Engineer: The target is an EthD domain-containing protein from Pleosporales: MAGGQVIVAYPRKEGYKFNKEYYLSTHMPLAAKHWKKHGMKSYTVTELSADGPYTYSVVIEFESAEGWGAAATDPNTKDVMEDVPNFSSEQPILISGGVISRETV

The starting minibinder is: SLIAKKLQNILLLIQIVVNMFPEAVSPENRRELQDLQRRSDTVAEKMKTAGPGEYRRLDAEAKRLHDRAEALYDRVMKEAIEHEARRRRAAQ

Structure prediction before any mutation:
Amino acid sequence: MAGGQVIVAYPRKEGYKFNKEYYLSTHMPLAAKHWKKHGMKSYTVTELSADGPYTYSVVIEFESAEGWGAAATDPNTKDVMEDVPNFSSEQPILISGGVISRETV
Amino acid sequence: SLIAKKLQNILLLIQIVVNMFPEAVSPENRRELQDLQRRSDTVAEKMKTAGPGEYRRLDAEAKRLHDRAEALYDRVMKEAIEHEARRRRAAQ
């Protein structure tokens, strides 16, 4: 049940722009197209609470942490990153790690 | 500015790779990344209040920084790929 996880979040700044329909219909499918071969399994997009420091986030599940490493070094990932201005005024933060537990309650 | 945004995007990608492969990327290339990030931030800040002449000079500087960032990207990717290849061979 181990895996890799990537968390991307877009800062909340006064006057920010975020086109969520483009993000869902174009950007995330572009990422999935390039990263499926690296073990990308799923992604969850969240519209975050207005009182917090971020606007939108995505949590991306990979079969392994090594899969994200391969995705990060894929030449096509540059195209994914260069697509960000098409939907967001703000540069995201990105953090990642290995999954150490996954439970259902 | 479009070129300034492209610069910021490629620097973010390089930082992601450095974070993923901290032992692979040489100290020299880490220092270059830090220098480019500082210069990119300075250009972006100055553009907020620049008149047309200074804006053109800042845009030209962003283009030069972007060229350096592209070269750094190539070096960092090569370092990361080669380090991972060596690691896999050593694990056999």
């Amino acid at each position: 049940m181990a895996g890799g996880q990537v968390i991307v979040a877009y800062p909340r700044k006064e006057g920010y722009k975020f086109n969520k329909e483009y993000y869902l219909s174009t950007h995330m499918p572009l990422a999935a197209k390039h990263w499926k071969k690296h073990g990308m399994k799923s992604y969850t997009v969240t519209e975050l609470s207005a009182d917090g420091p971020y606007t939108y986030s995505v949590v991306i599940e990979f079969e392994s942490a090594e899969g994200w490493g391969a995705a990060a070094t894929d030449p096509n990932t540059k195209d994914v990153m260069e697509d960000v201005p098409n939907f967001s005024s703000e540069q995201p933060i990105l953090i990642s790690g290995g999954v150490i537990s996954r439970e259902t309650v | 500015s479009l070129i300034a945004k492209k610069l910021q995007n490629i620097l973010l990608l390089i930082q992601i790779v450095v974070n993923m492969f901290p032992e692979a990327v040489s100290p020299e290339n880490r220092r270059e990344l830090q220098d480019l990030q500082r210069r990119s931030d300075t250009v972006a800040e100055k553009m907020k209040t620049a008149g047309p002449g200074e804006y053109r000079r800042l845009d030209a500087e962003a283009k030069r920084l972007h060229d350096r960032a592209e070269a750094l990207y190539d070096r960092v990717m090569k370092e990361a790929i080669e380090h991972e290849a060596r690691r896999r061979r050593a694990a056999q």

Analyst: Every structure and binding outcome here is a computed prediction, not a measurement.

Engineer: Would you expect Q8→N with N9→W, in binder helix 1, to loosen the hold on the target?

Analyst: Yes, the predicted hold loosens, so the start remains the incumbent. Tryptophan lies against target M81, V84 and P85, but the shorter N8 loses a backbone hydrogen bond with target Q91, and binder L12 leaves M81. Either mutation could be responsible.

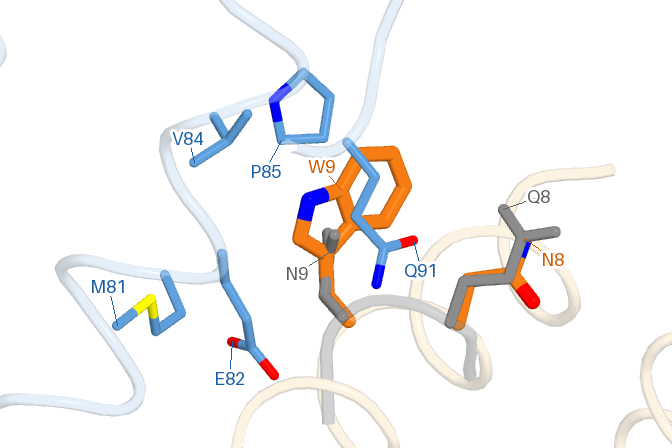
Q8→N and N9→W near target M81, V84, P85 and Q91, with old side chains gray, new ones orange and target residues blue. These views use one predicted model apiece and draw its polar contacts as dashes; some don't hold up in repeat predictions, and the text doesn't count them.

Engineer: Is the variant with N9→P and I16→Y a poorer binder than the incumbent?

Analyst: Yes, it is predicted to be poorer. Y16 hydrogen-bonds to target W68 and S96, and P9 gains contact, but binder M20 loses W68 and binder L12 loses target Q91. Proline, lacking a backbone NH, may also strain helix 1.

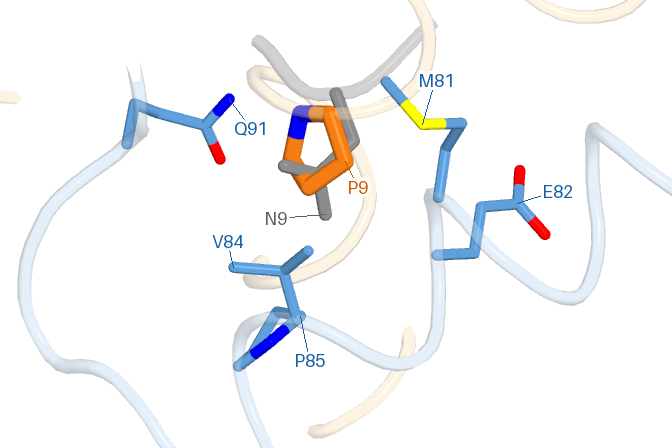
N9→P beside target M81, E82, P85 and Q91.

Engineer: Would N9→R with V17→Q tighten or loosen the grip?

Analyst: Loosen it greatly, by prediction. Binder V17 normally rests against target A72, where a polar amide may fit poorly, but this variant has no reliable modelled placement, so contacts cannot explain the result.

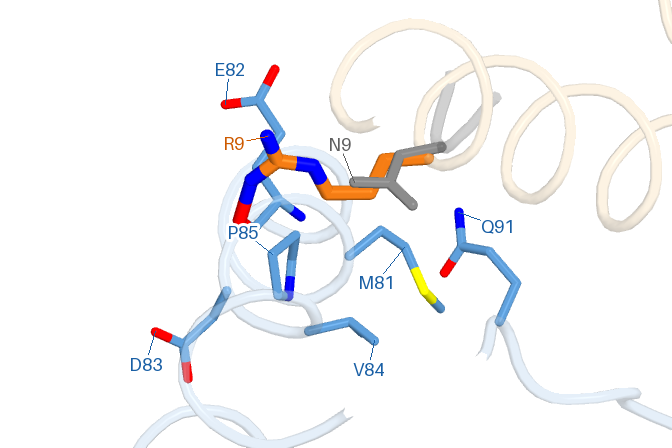
N9→R with target M81, E82, D83 and P85.

Engineer: Should I expect Y55→F, in helix 3, to boost binding?

Analyst: No, expect essentially no change. With or without its hydroxyl, this ring makes no lasting contact with the target.

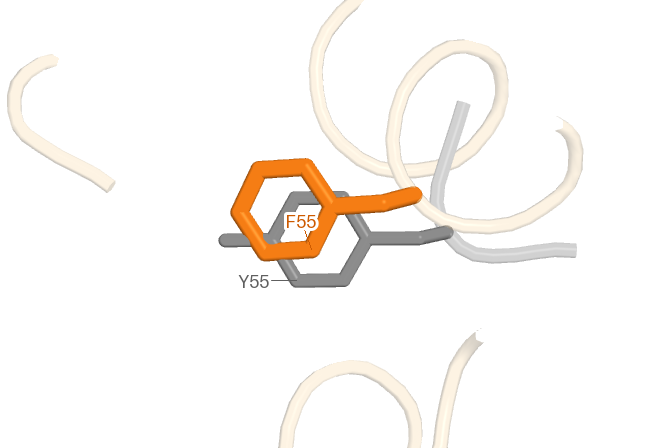
Y55→F, with no target residue close enough to draw.

Engineer: Classify the effect of N9→A with I16→F on binding: increased, decreased or unchanged.

Analyst: About unchanged, as computed. Alanine meets target E82, while phenylalanine keeps target L94 and spreads onto W68, I95 and S96. The wider contact brings no net gain, so neither mutation is kept.

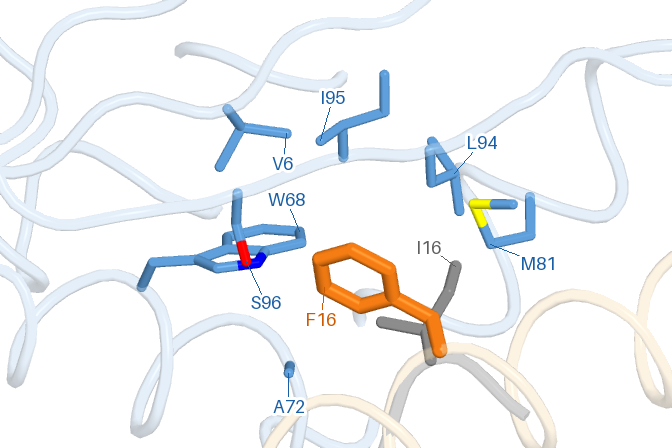
I16→F among target W68, L94, I95 and S96.

Engineer: L12→I with F21→Y: keep or toss, binding-wise?

Analyst: Toss; predicted binding worsens. Isoleucine, branched nearer the backbone, holds target M81 and Q91 but loses P92. In the binder loop, Y21 adds a hydrogen bond to the backbone of target G69. The lost packing may outweigh it, though neither mutation is isolated.

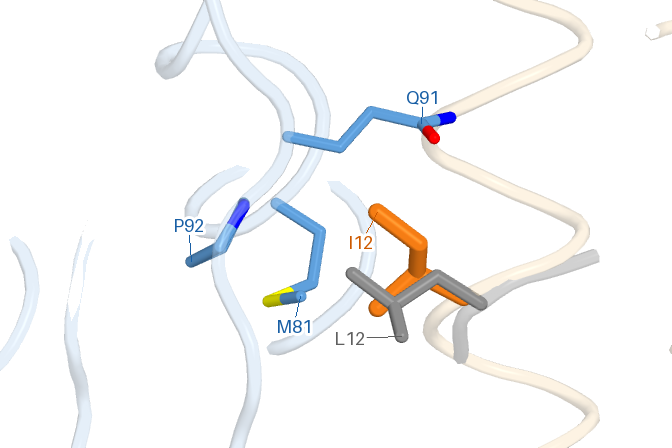
L12→I beside target M81, Q91 and P92.

Engineer: Would you expect E70→D with M77→L, both in helix 3, to loosen the hold?

Analyst: No, the modelled hold tightens, making this the incumbent. The shorter acid keeps its salt bridge to target K78 and stays near the like-charged E82. Leucine retains target T73 and adds P75. Binder K6, N9 and M20 also gain contact with target E82, V84 and A72, respectively, suggesting the binder settles differently.

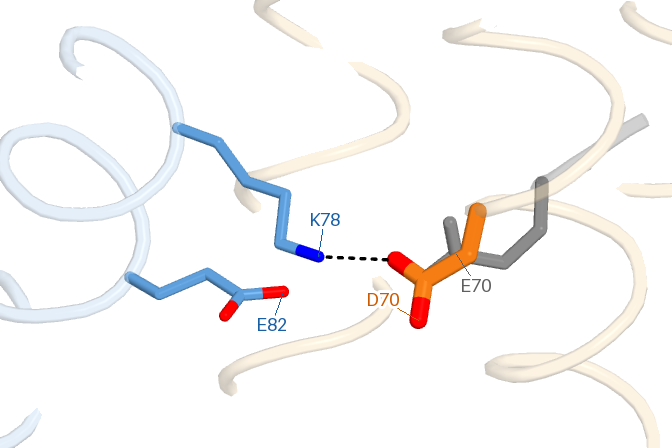
E70→D near target K78 and E82.

Engineer: Is the variant with N9→W alone a poorer binder than this incumbent?

Analyst: Yes, far poorer in the prediction. Asparagine touches target V84; tryptophan also reaches P85, E90, Q91 and P92, yet binder M20 loses target A72. The rigid, bulky ring may shift helix 1, so more contact need not mean a better fit.

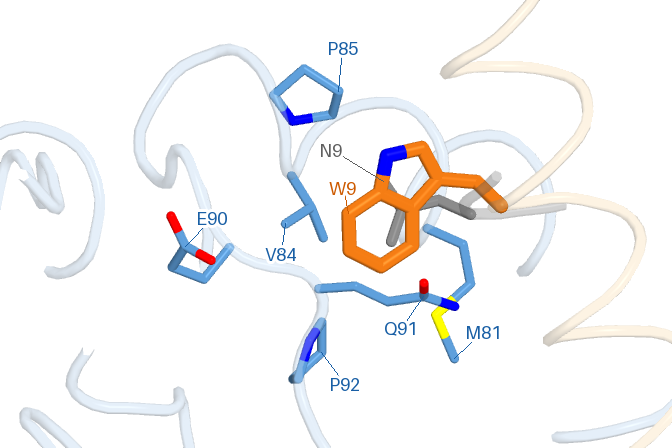
N9→W among target V84, P85, E90, Q91 and P92.

Engineer: Would L13→P tighten or loosen the grip?

Analyst: The computed grip loosens sharply. Leucine touches target T77, K78 and M81; proline keeps only M81, which binder L12 now loses. Proline probably distorts helix 1 in the middle of its binding face.

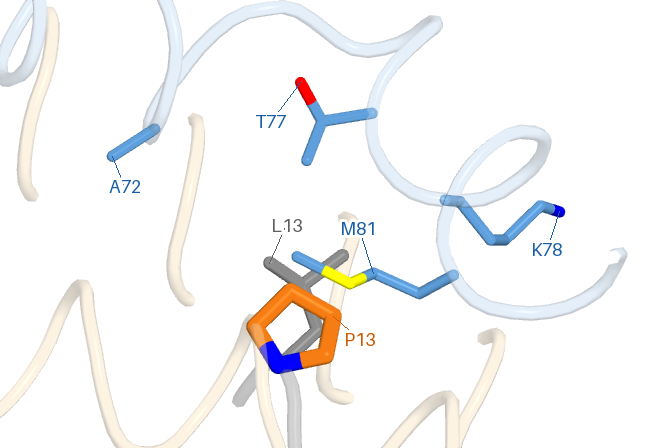
L13→P near target T77, K78 and M81.

Engineer: Should I expect L2→I with Q8→F, both in helix 1, to boost binding?

Analyst: No, expect a decline. Isoleucine only grazes target P85, where leucine sits snugly. Phenylalanine replaces the hydrogen bond to target Q91 with packing, and binder L12 loses Q91. These possible costs cannot be separated.

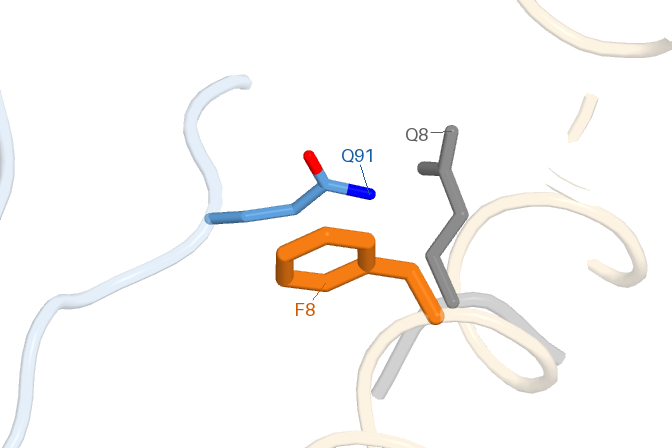
Q8→F beside target Q91.

Engineer: Classify the effect of I10→L, in helix 1: is binding increased, decreased or unchanged?

Analyst: Increased, by prediction, and this becomes the incumbent. Isoleucine touches target K78, whereas leucine spans K78 and E82. Moving the branch outward plausibly helps it lie along the carbon stems of these charged side chains.

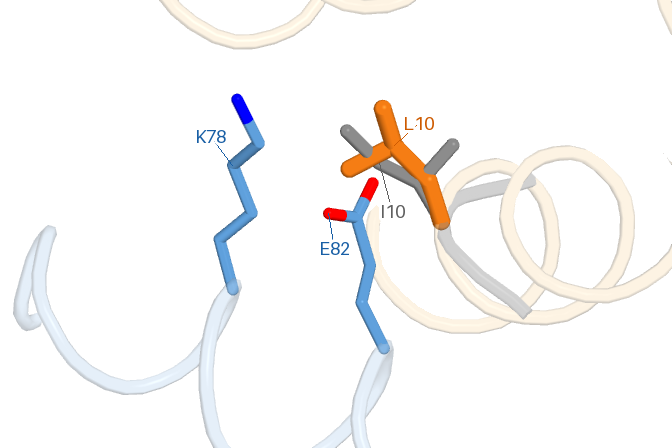
I10→L beside target K78 and E82.

Engineer: K6→A with L77→F: keep or toss?

Analyst: Toss; modelled binding is much worse. Alanine largely gives up lysine's contact with target E82 and removes a complementary charge, while binder L10 also loses E82. Phenylalanine adds target D74 to T73 and P75, but may crowd that surface. Either change could matter.

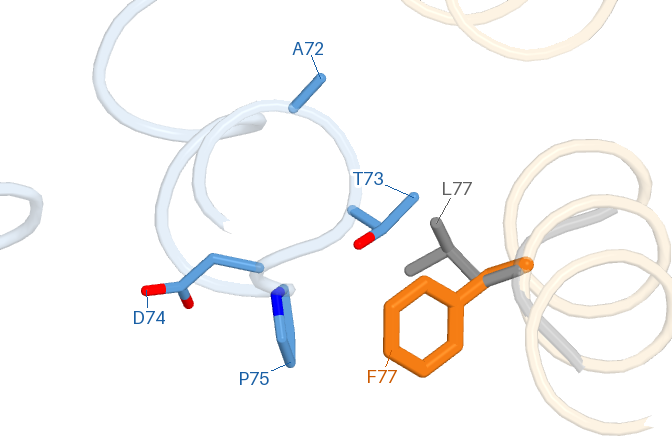
L77→F near target T73, D74 and P75.

Engineer: Would you expect Q8→G to loosen the hold?

Analyst: No, the predicted hold is about the same. The backbone hydrogen bond with target Q91 survives without a side chain, suggesting glutamine's contributes little. Binder L10 loses target E82, and the incumbent stays.

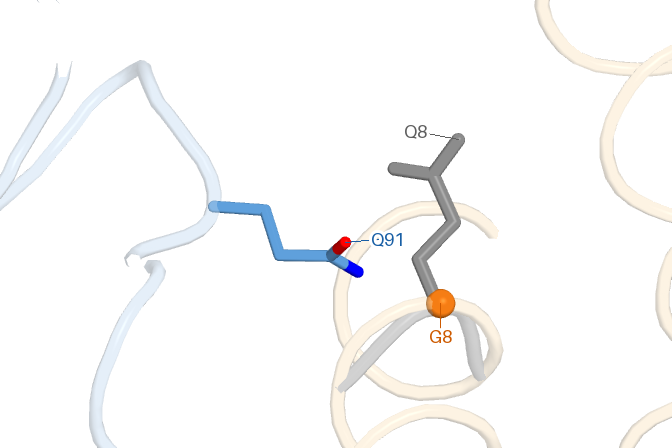
Q8→G beside target Q91.

Engineer: Is the variant with L13→A and L77→A a poorer binder than the incumbent?

Analyst: No, it is predicted to be better and becomes the incumbent. A13 keeps only target M81, and A77 only T73. Binder V17, F21 and D70 gain packing against target A72, G69 and K78, respectively, although binder M20 loses A72 and F21 loses T73. Smaller side chains may let the helices settle closer, but the credit belongs to the pair.

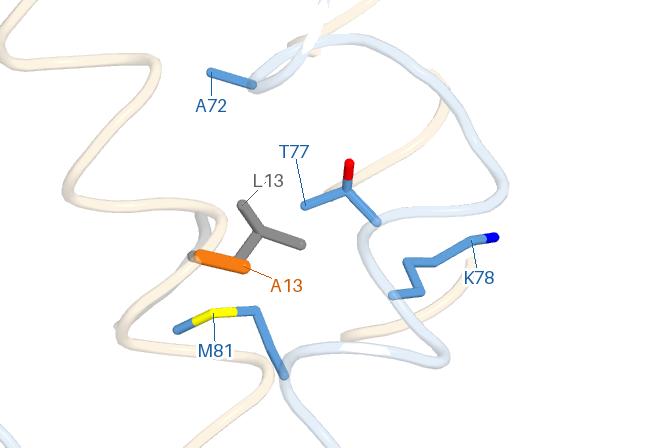
L13→A near target A72, T77, K78 and M81.

Engineer: Would Q8→R with N9→M tighten or loosen the grip?

Analyst: Neither, the prediction suggests. Flexible methionine extends from target V84 to M81, P85, Q91 and P92. Arginine loses the Q91 hydrogen bond, and binder L10 and L12 lose target E82 and P92, respectively. Gains and losses may cancel; neither mutation is kept.

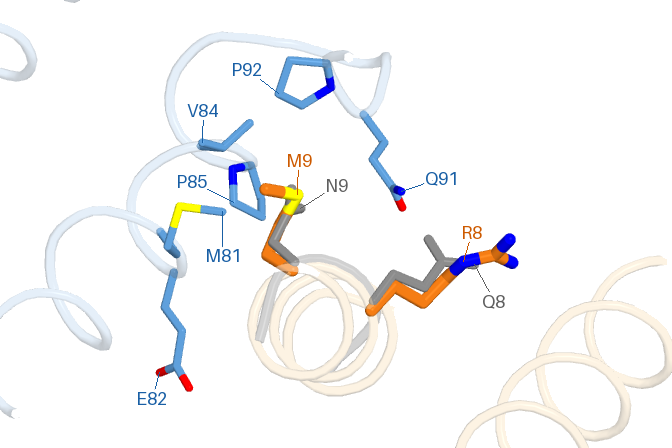
Q8→R and N9→M among target M81, V84, P85, Q91 and P92.

Engineer: Should I expect L10→R with I81→Y to boost binding?

Analyst: No, expect a steep decline. Arginine forms a salt bridge with target E82 but brings positive charge beside target K78, whose packing with binder D70 disappears. In helix 3, Y81 loses isoleucine's contact with target T73, and binder Y73 leaves T73 too. Repulsion and lost packing could both contribute.

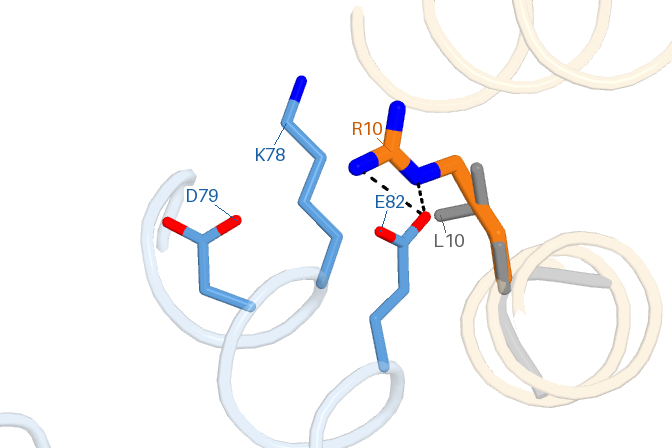
L10→R near target K78, D79 and E82.

Engineer: How would you classify binding after I16→T: increased, decreased or unchanged?

Analyst: Roughly unchanged, as modelled, so the incumbent stays. Isoleucine rests on target L94, while the smaller, polar threonine only brushes L94 and W68. Close packing here appears dispensable.

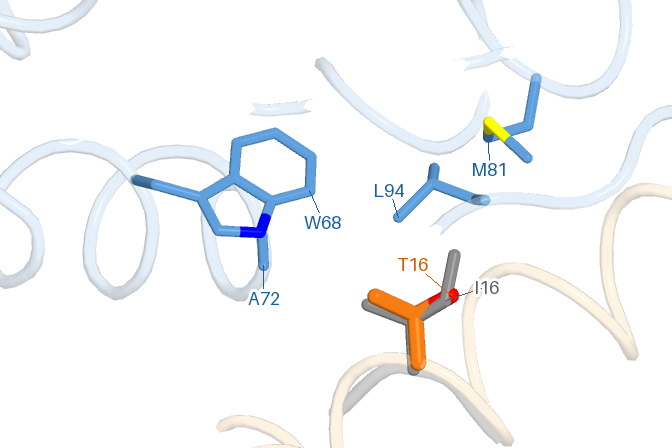
I16→T near target W68 and L94.

Engineer: K5→G with L33→F: keep or toss?

Analyst: Either; predicted binding hardly moves, and the incumbent stands. Glycine in helix 1 gives up most of lysine's contact with target P85 at no evident cost. Binder position 33, in helix 2, has no steady target partner with either residue.

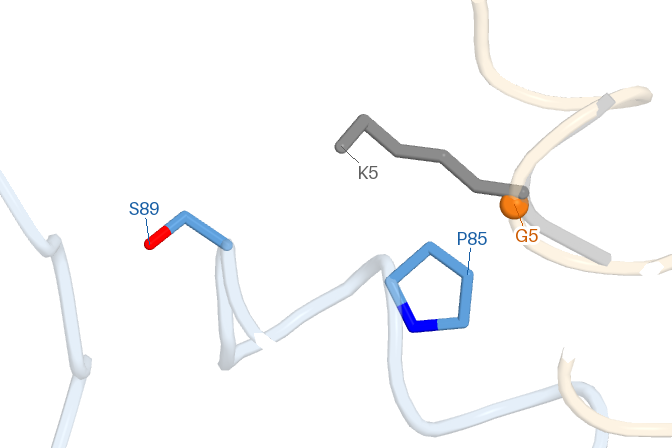
K5→G near target P85 and S89.

Engineer: Which design is best overall?

Analyst: The one carrying I10→L, L13→A, E70→D and M77→A. It is predicted to bind far better than the start, with a confidently modelled interface: SLIAKKLQNLLLAIQIVVNMFPEAVSPENRRELQDLQRRSDTVAEKMKTAGPGEYRRLDAEAKRLHDRADALYDRVAKEAIEHEARRRRAAQ

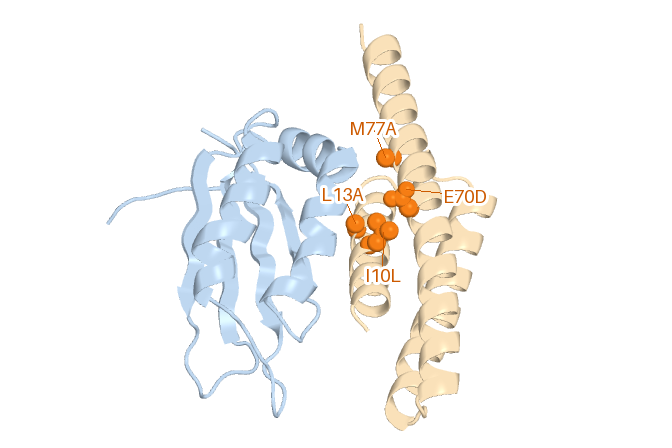
The final complex, with the target pale blue, the binder pale orange and side chains that differ from the start as orange spheres.

Engineer: What does this target want from a binder?

Analyst: The predictions favor a compact, mostly nonpolar face on helix 1: L10 along target K78 and E82, L12 against target M81, Q91 and P92, and V17 against target A72 and T73. Binder M20 and F21 cover the patch at target W68 and G69.

On helix 3, they favor acids at 70 and 74 to pair with target K78, and isoleucine at 81 against target T73. Binder H66 hydrogen-bonds to target E82, and Y73 to the backbone of target A72 and D74. Alanines at binder 13 and 77 together do better than leucines, while 16 tolerates threonine and 8 glycine.

The predictions argue most clearly against tryptophan at binder 9 and proline at 13. With less certainty, because the mutations come paired, they also disfavor losing lysine at 6, arginine at 9 or 10, glutamine at 17, and aromatic rings at 77 or 81.